# Changing an antibody Fv against a DUF1510 family protein

The target was a DUF1510 family protein from Salicibibacter kimchii: MKTEGDNGESTPSTPEDGDYEPIGTEQEDFTDSFDSDSQNWDEMVMAMEYATGTTEEDWSDILWLGNDGPGGAEGTILHEDGTEYTVTMEWVDDEGWMPTNVEEN

The starting Fv, with heavy (HC) and light (LC) chains each numbered sequentially, was: VH: DVQLQESGPGLVKPSQSLSLTCSVTGYSINGSPDWNWIRQFPGNKLEWMGYIDYGDITNYNPSLKNRVSITRDTSKNQFFLKLNSVTAEDTARYYCTREHPAFDYWGQGTLVTVSA VL: DIVMTQSQKFMSTSVGDRVSITCKASQNVKRRVAWYQQKPGQSPKLLIYSASLRNTGVPDRFTGSGSGTDFTLTINNMKSEDLADYFCQQSDKFPFTFGAGTKLELK

In silico complex, binder last:
Amino acid sequence: MKTEGDNGESTPSTPEDGDYEPIGTEQEDFTDSFDSDSQNWDEMVMAMEYATGTTEEDWSDILWLGNDGPGGAEGTILHEDGTEYTVTMEWVDDEGWMPTNVEEN
Amino acid sequence: DVQLQESGPGLVKPSQSLSLTCSVTGYSINGSPDWNWIRQFPGNKLEWMGYIDYGDITNYNPSLKNRVSITRDTSKNQFFLKLNSVTAEDTARYYCTREHPAFDYWGQGTLVTVSA
Amino acid sequence: DIVMTQSQKFMSTSVGDRVSITCKASQNVKRRVAWYQQKPGQSPKLLIYSASLRNTGVPDRFTGSGSGTDFTLTINNMKSEDLADYFCQQSDKFPFTFGAGTKLELK
């Protein structure tokens, strides 16, 4: 049975200083899956929305989203305004993906 | 500059295993790109075989899943293809590639012929 | 598996022409199509990814367009060095799949 993250609400607001929080999770047992149809993928996308302060609706594409080590992921999105964001994130057990760095082009 | 080079036996007998090595220079395979094997048959058809990622997570073409394995040795900056129980239909040029986000670096390819 | 169909196996063209090579996916693949060039005796070379983004070093005369199921690679001002096989490839769903290729030839 899947549940939302610890607080059961929407993801936290994007921090201005890069002190990110885990976004919450509905995954009971973490599966390090990069299948685009997976819950893990959906939660990584939410983490990238949180990290960048943008919404997937305004992205032209996800150029990359893949494994960046144990409990780690890296994603690159192309925003419709032409900006590329590269986000790194770490999995926090029972709390979800936590962005660790965001760079923009 | 990133370079990939395939190596291994060019002739394999039916029912045996095909084993290939990809040696990577100019970039660490211990990072976010996915490391792929792609083969090209006579007549130019390209087939994706599978990849291995940083966490040793593999994904294989379902048509090959029970015959194929991909592994790596990060200390040598190499990754490997093994294809079991080969037949003449496995005769192809085998390429290793880097994916980030598309197949942007390819080896020269190595011809593997399966023949008695 | 998603089938990538390049309906033209061969295309005859002349230097200076504008050439359009088409690729149709059997299902929606969003923008997740790449195009590769392959010359005889060489490995495939990435030209376009994400439907329209040129890889580093690819001349401006190569442009990619399309989304969903219909994709086009266009070569403006065709040059003799552009005579090659061209393959489309989707990366939206596993397994990744390629078109059968389109060979450009001189008239």

Every structure and binding outcome here came from prediction, not measurement.

## Step 1: HC H100Y

Changing HC His100 in CDR-H3 to tyrosine was predicted to strengthen binding. Histidine had rested against target Trp64 and hydrogen-bonded to both it and Glu74. Tyrosine kept the Glu74 bond and packed against both residues, so its larger ring may have more than repaid the lost bond. Elsewhere, HC Ser32 traded packing on target Glu74 for a hydrogen bond to Asp68, and LC Arg31 lost its packing on target Asp61. This design became the incumbent.

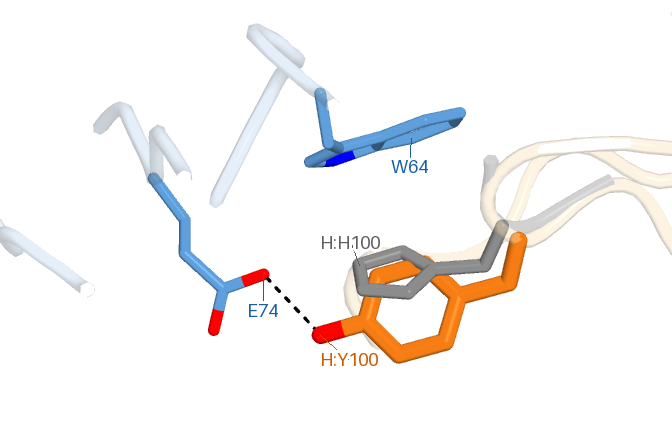
HC H100Y, with the old side chain in gray, the new in orange, and target Trp64 and Glu74 in blue. Dashes in these pictures mark polar contacts in a single prediction; the discussion ignores those that don't recur across predictions.

## Step 2: HC D53H

Histidine in place of HC Asp53, in CDR-H2, was expected to reduce affinity sharply. Aspartate had nestled against target Asn67 and hydrogen-bonded to it. The variant could not be placed reliably on the target, perhaps because a ring was too bulky for this polar contact.

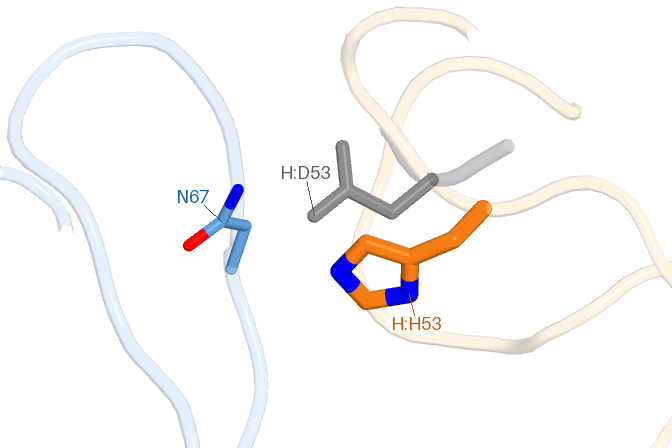
HC D53H beside target Asn67.

## Step 3: LC R32A

Trimming LC Arg32 in CDR-L1 to alanine was predicted to weaken binding. Arginine had formed a salt bridge with target Asp61, whereas the short, uncharged alanine made no lasting contact. Losing that charge pair was the likely cost.

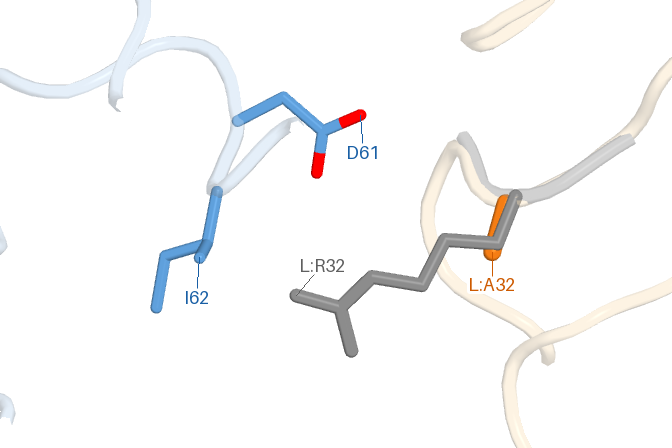
LC R32A with target Asp61 and Ile62.

## Step 4: HC P33F

With phenylalanine replacing HC Pro33 in CDR-H1, the Fv was predicted to bind far more weakly. Proline had only grazed target Trp64, and the variant had no dependable binding geometry, so contacts did not explain the drop. Proline's rigid ring may have mattered for the loop's shape.

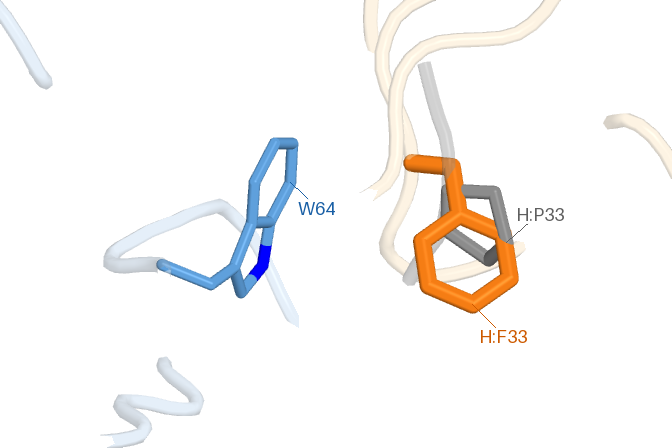
HC P33F near target Trp64.

## Step 5: HC Y54F

Swapping HC Tyr54 in CDR-H2 for phenylalanine was predicted to leave binding about the same. Both rings lay against target Asp68 and Gly69, suggesting that the hydroxyl was dispensable. The backbone of LC Asp92 gained a hydrogen bond to target Ser36, and LC Lys93 a salt bridge to target Asp37, without evident net benefit. The incumbent kept its tyrosine.

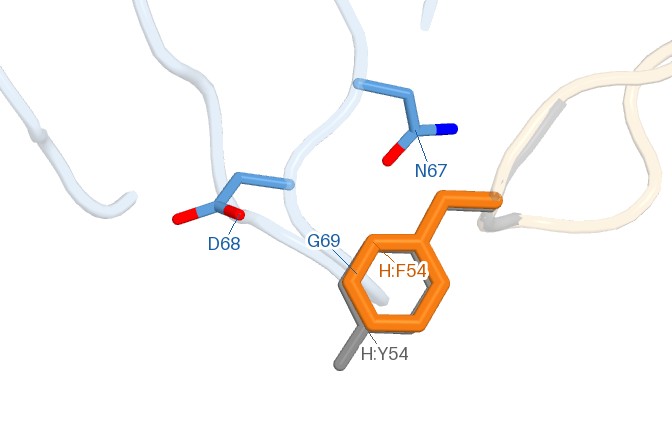
HC Y54F alongside target Asn67, Asp68 and Gly69.

## Step 6: HC G55D

Introducing aspartate at HC Gly55 in CDR-H2 was predicted to impair binding. Glycine had just brushed target Asn67. Aspartate hydrogen-bonded to that residue and packed against it, Gly69 and Pro70, but also approached the negatively charged target Asp32. The cost of fitting a side chain here, possibly compounded by repulsion, seemed to outweigh the added contacts.

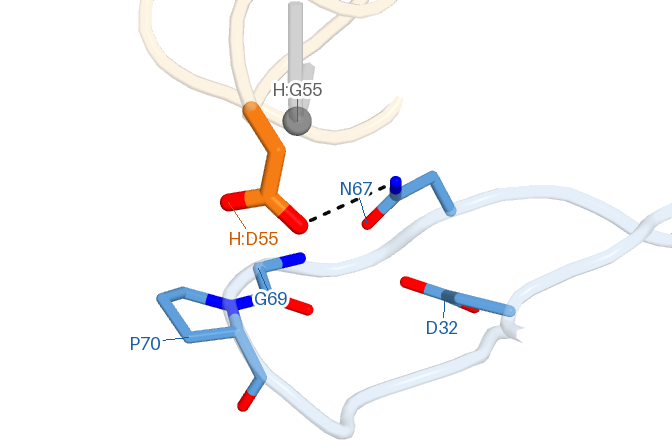
HC G55D among target Asp32, Asn67, Gly69 and Pro70.

## Step 7: HC D53L

Leucine at HC position 53 was predicted to weaken binding greatly. Although similar to aspartate in size, its nonpolar side chain could not supply the hydrogen bond to target Asn67, and no trustworthy complex emerged. Together with the histidine result, this suggested a need for a compact polar group.

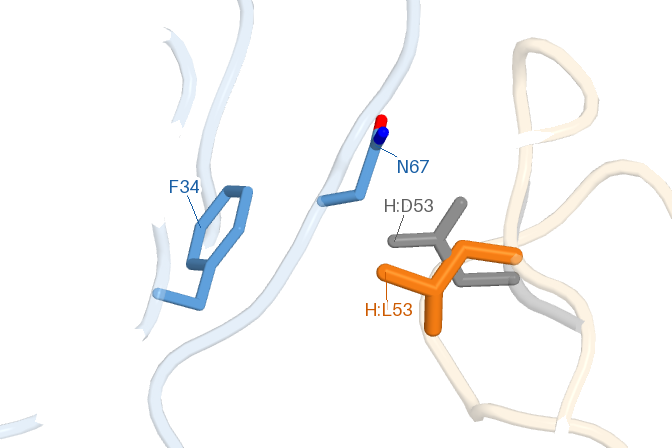
HC D53L with target Phe34 and Asn67.

## Step 8: HC S32R

Replacing HC Ser32 in CDR-H1 with arginine was expected to enhance affinity substantially. Serine had hydrogen-bonded to target Asp68 and Glu74. Arginine packed against both and formed salt bridges with them, its long, positive side chain apparently well matched to the acidic pair.

The backbone of LC Asp92 also gained a hydrogen bond to target Ser36, while LC Lys93 gained packing and a salt bridge with target Asp37. Similar contacts had brought no clear benefit in step 5, making arginine's own interactions the likelier explanation. The new incumbent carried both HC S32R and HC H100Y.

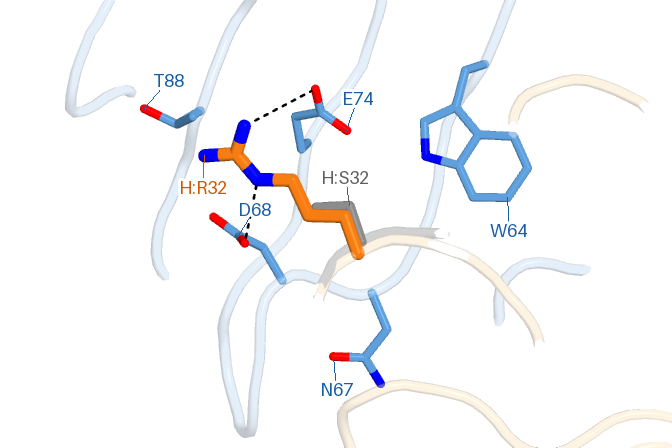
HC S32R with target Trp64, Asn67, Asp68, Glu74 and Thr88.

## Step 9: HC Y100Q

Changing HC Tyr100 to glutamine was predicted to impair binding severely. Tyrosine had leaned on target Trp64 and Glu74 while hydrogen-bonding to the latter, but the glutamine variant's placement was uncertain. Glutamine can also form hydrogen bonds, so the missing ingredient was probably the aromatic ring that histidine and tyrosine had each offered.

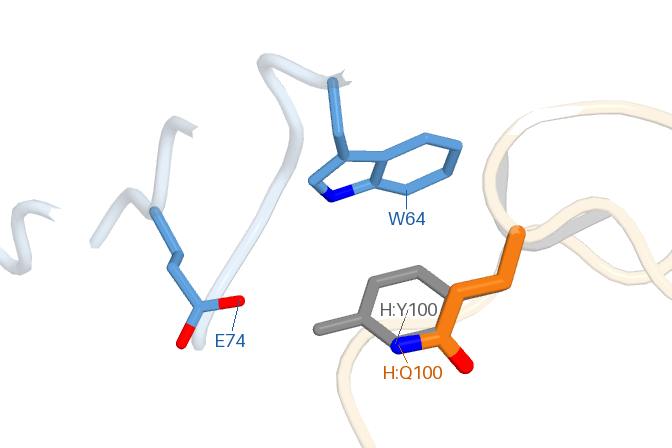
HC Y100Q beside target Trp64 and Glu74.

## Step 10: LC S50R

The variant with arginine at LC Ser50, in CDR-L2, was predicted to bind much more weakly. Serine had hydrogen-bonded to target Asp61, and the change left no convincing bound arrangement. Despite its complementary charge, arginine may have crowded a site where LC Arg32 already engaged the same aspartate.

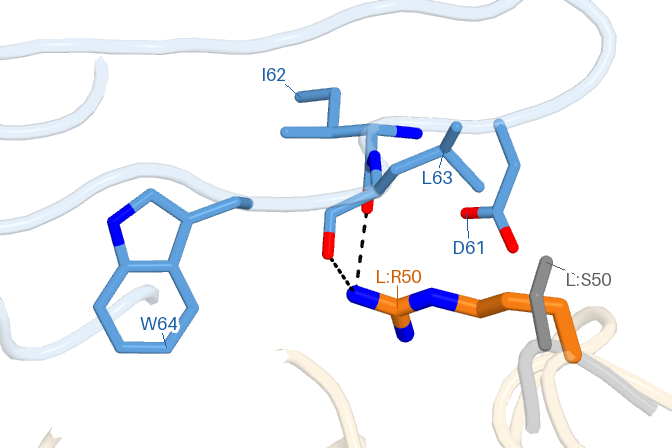
LC S50R with target Asp61, Ile62, Leu63 and Trp64.

## Step 11: LC R32H

Exchanging LC Arg32 for histidine was expected to reduce affinity. The salt bridge to target Asp61 gave way to a hydrogen bond. Histidine is mostly uncharged at neutral pH, so simply reaching the aspartate appeared insufficient without a positive charge.

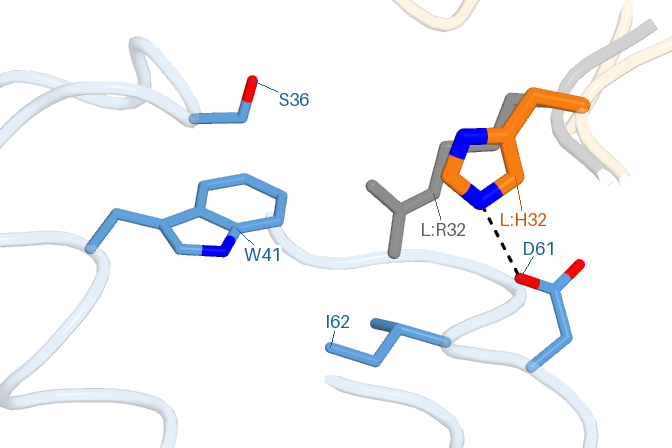
LC R32H with target Ser36, Trp41, Asp61 and Ile62.

## Step 12: HC R32Q

Glutamine in place of the recently added HC Arg32 was predicted to weaken binding. It hydrogen-bonded to target Asp68 and rested against Glu74, but the salt bridges were gone. Like serine, it was polar yet neutral, supporting the idea that charge gave arginine its advantage.

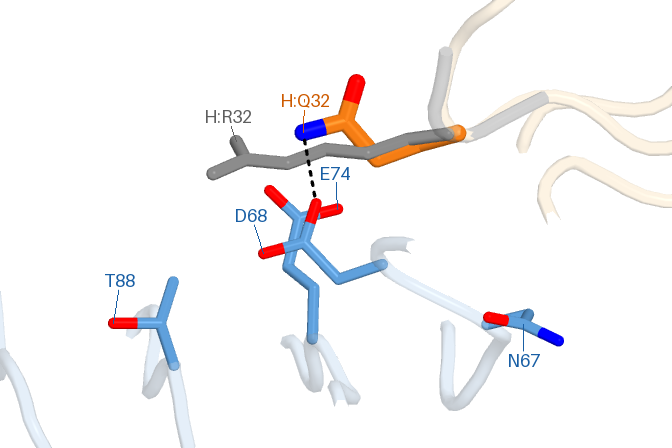
HC R32Q near target Asn67, Asp68, Glu74 and Thr88.

## Step 13: LC R32K

With lysine substituted for LC Arg32, affinity was expected to hold roughly steady. Lysine preserved the salt bridge to target Asp61, packed against it, and added a hydrogen bond to the backbone of target Ile62. Either positive side chain seemed adequate, and the incumbent retained arginine.

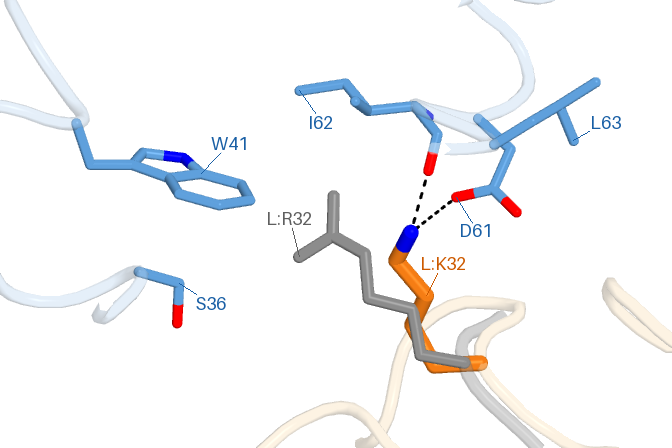
LC R32K with target Ser36, Trp41, Asp61, Ile62 and Leu63.

## Step 14: HC G55R

Putting arginine at HC Gly55 was predicted to weaken binding drastically. Glycine had made only glancing contact with target Asn67, and the variant's contacts could not be assigned reliably. Since both charges had now fared worse here, glycine's small size or backbone flexibility probably mattered more than electrostatics.

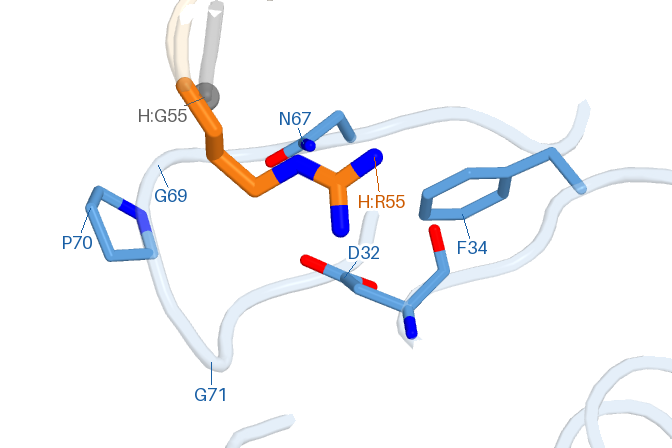
HC G55R laid onto the earlier design's pose, with target Asp32, Phe34, Asn67, Gly69, Pro70 and Gly71.

## Step 15: HC D53L

Tried again, now alongside HC Arg32, leucine at HC position 53 was expected to reduce affinity steeply. Aspartate had still been hydrogen-bonded to target Asn67, and its removal again left the complex poorly defined. The salt bridges gained in CDR-H1 apparently could not compensate.

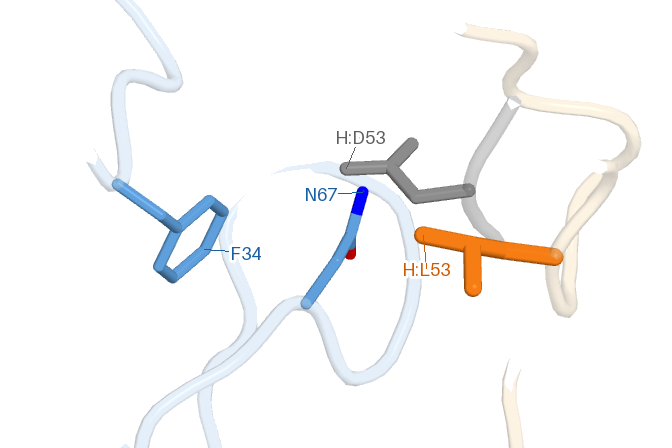
HC D53L near target Phe34 and Asn67.

## Step 16: LC R32P

Converting LC Arg32 to proline was predicted to impair binding. Proline scarcely reached target Asp61, and LC Lys93 also lost its packing against target Asp37. The loop may have shifted, but the missing salt bridge was the simplest explanation, as with alanine and histidine.

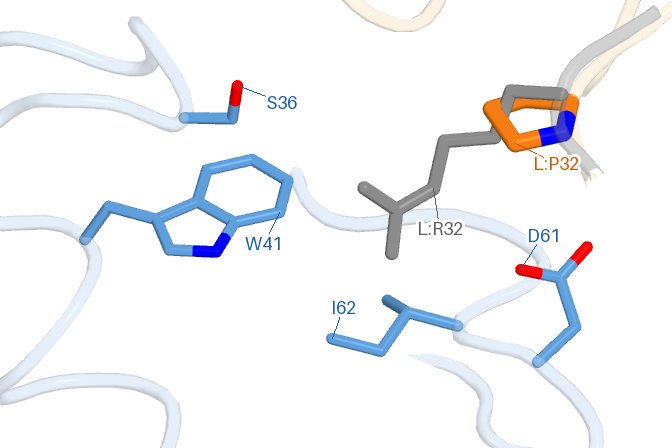
LC R32P with target Ser36, Trp41, Asp61 and Ile62.

## The final design: HC S32R and HC H100Y

The best design overall was the incumbent from step 8: VH: DVQLQESGPGLVKPSQSLSLTCSVTGYSINGRPDWNWIRQFPGNKLEWMGYIDYGDITNYNPSLKNRVSITRDTSKNQFFLKLNSVTAEDTARYYCTREYPAFDYWGQGTLVTVSA VL: DIVMTQSQKFMSTSVGDRVSITCKASQNVKRRVAWYQQKPGQSPKLLIYSASLRNTGVPDRFTGSGSGTDFTLTINNMKSEDLADYFCQQSDKFPFTFGAGTKLELK

It was predicted to bind far more tightly than the starting Fv, although confidence in its modelled interface was moderate.

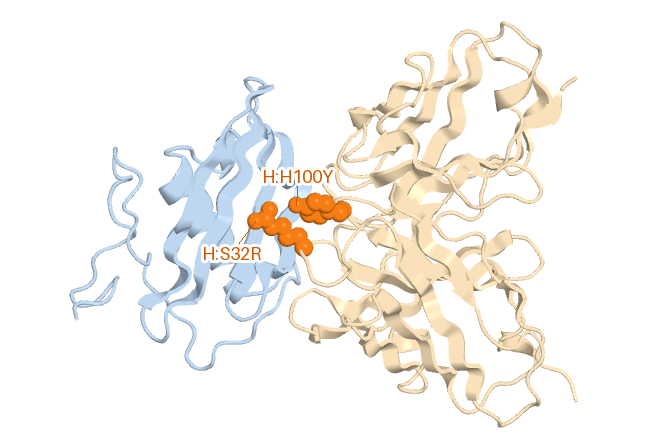
The final complex, with the target in pale blue, the binder in pale orange, and the HC S32R and HC H100Y side chains as orange spheres.

## What this target wanted

The predictions favored positive charges placed at specific acidic sites: arginine at HC 32 for target Asp68 and Glu74, and arginine or lysine at LC 32 for target Asp61. They also favored tyrosine at HC 100 against target Trp64 and Glu74, while either tyrosine or phenylalanine served at HC 54, over target Asp68 and Gly69. Small polar side chains fared best at HC Asp53, facing target Asn67, and LC Ser50, facing target Asp61.

HC Asp34, Glu99 and Pro101 also packed around target Trp64, and LC residues 92 to 94 met the target loop from Asp35 to Asp37, but their preferences went untested.

The predictions argued against neutralizing either Arg32, removing the ring at HC 100, or replacing HC Asp53 with something bulky or nonpolar. They also favored leaving HC Pro33 and Gly55 alone, despite their faint contacts. Even on this acidic surface, arginine was disfavored at LC 50 and HC 55: added charge seemed to help only where the side chain had room to fit.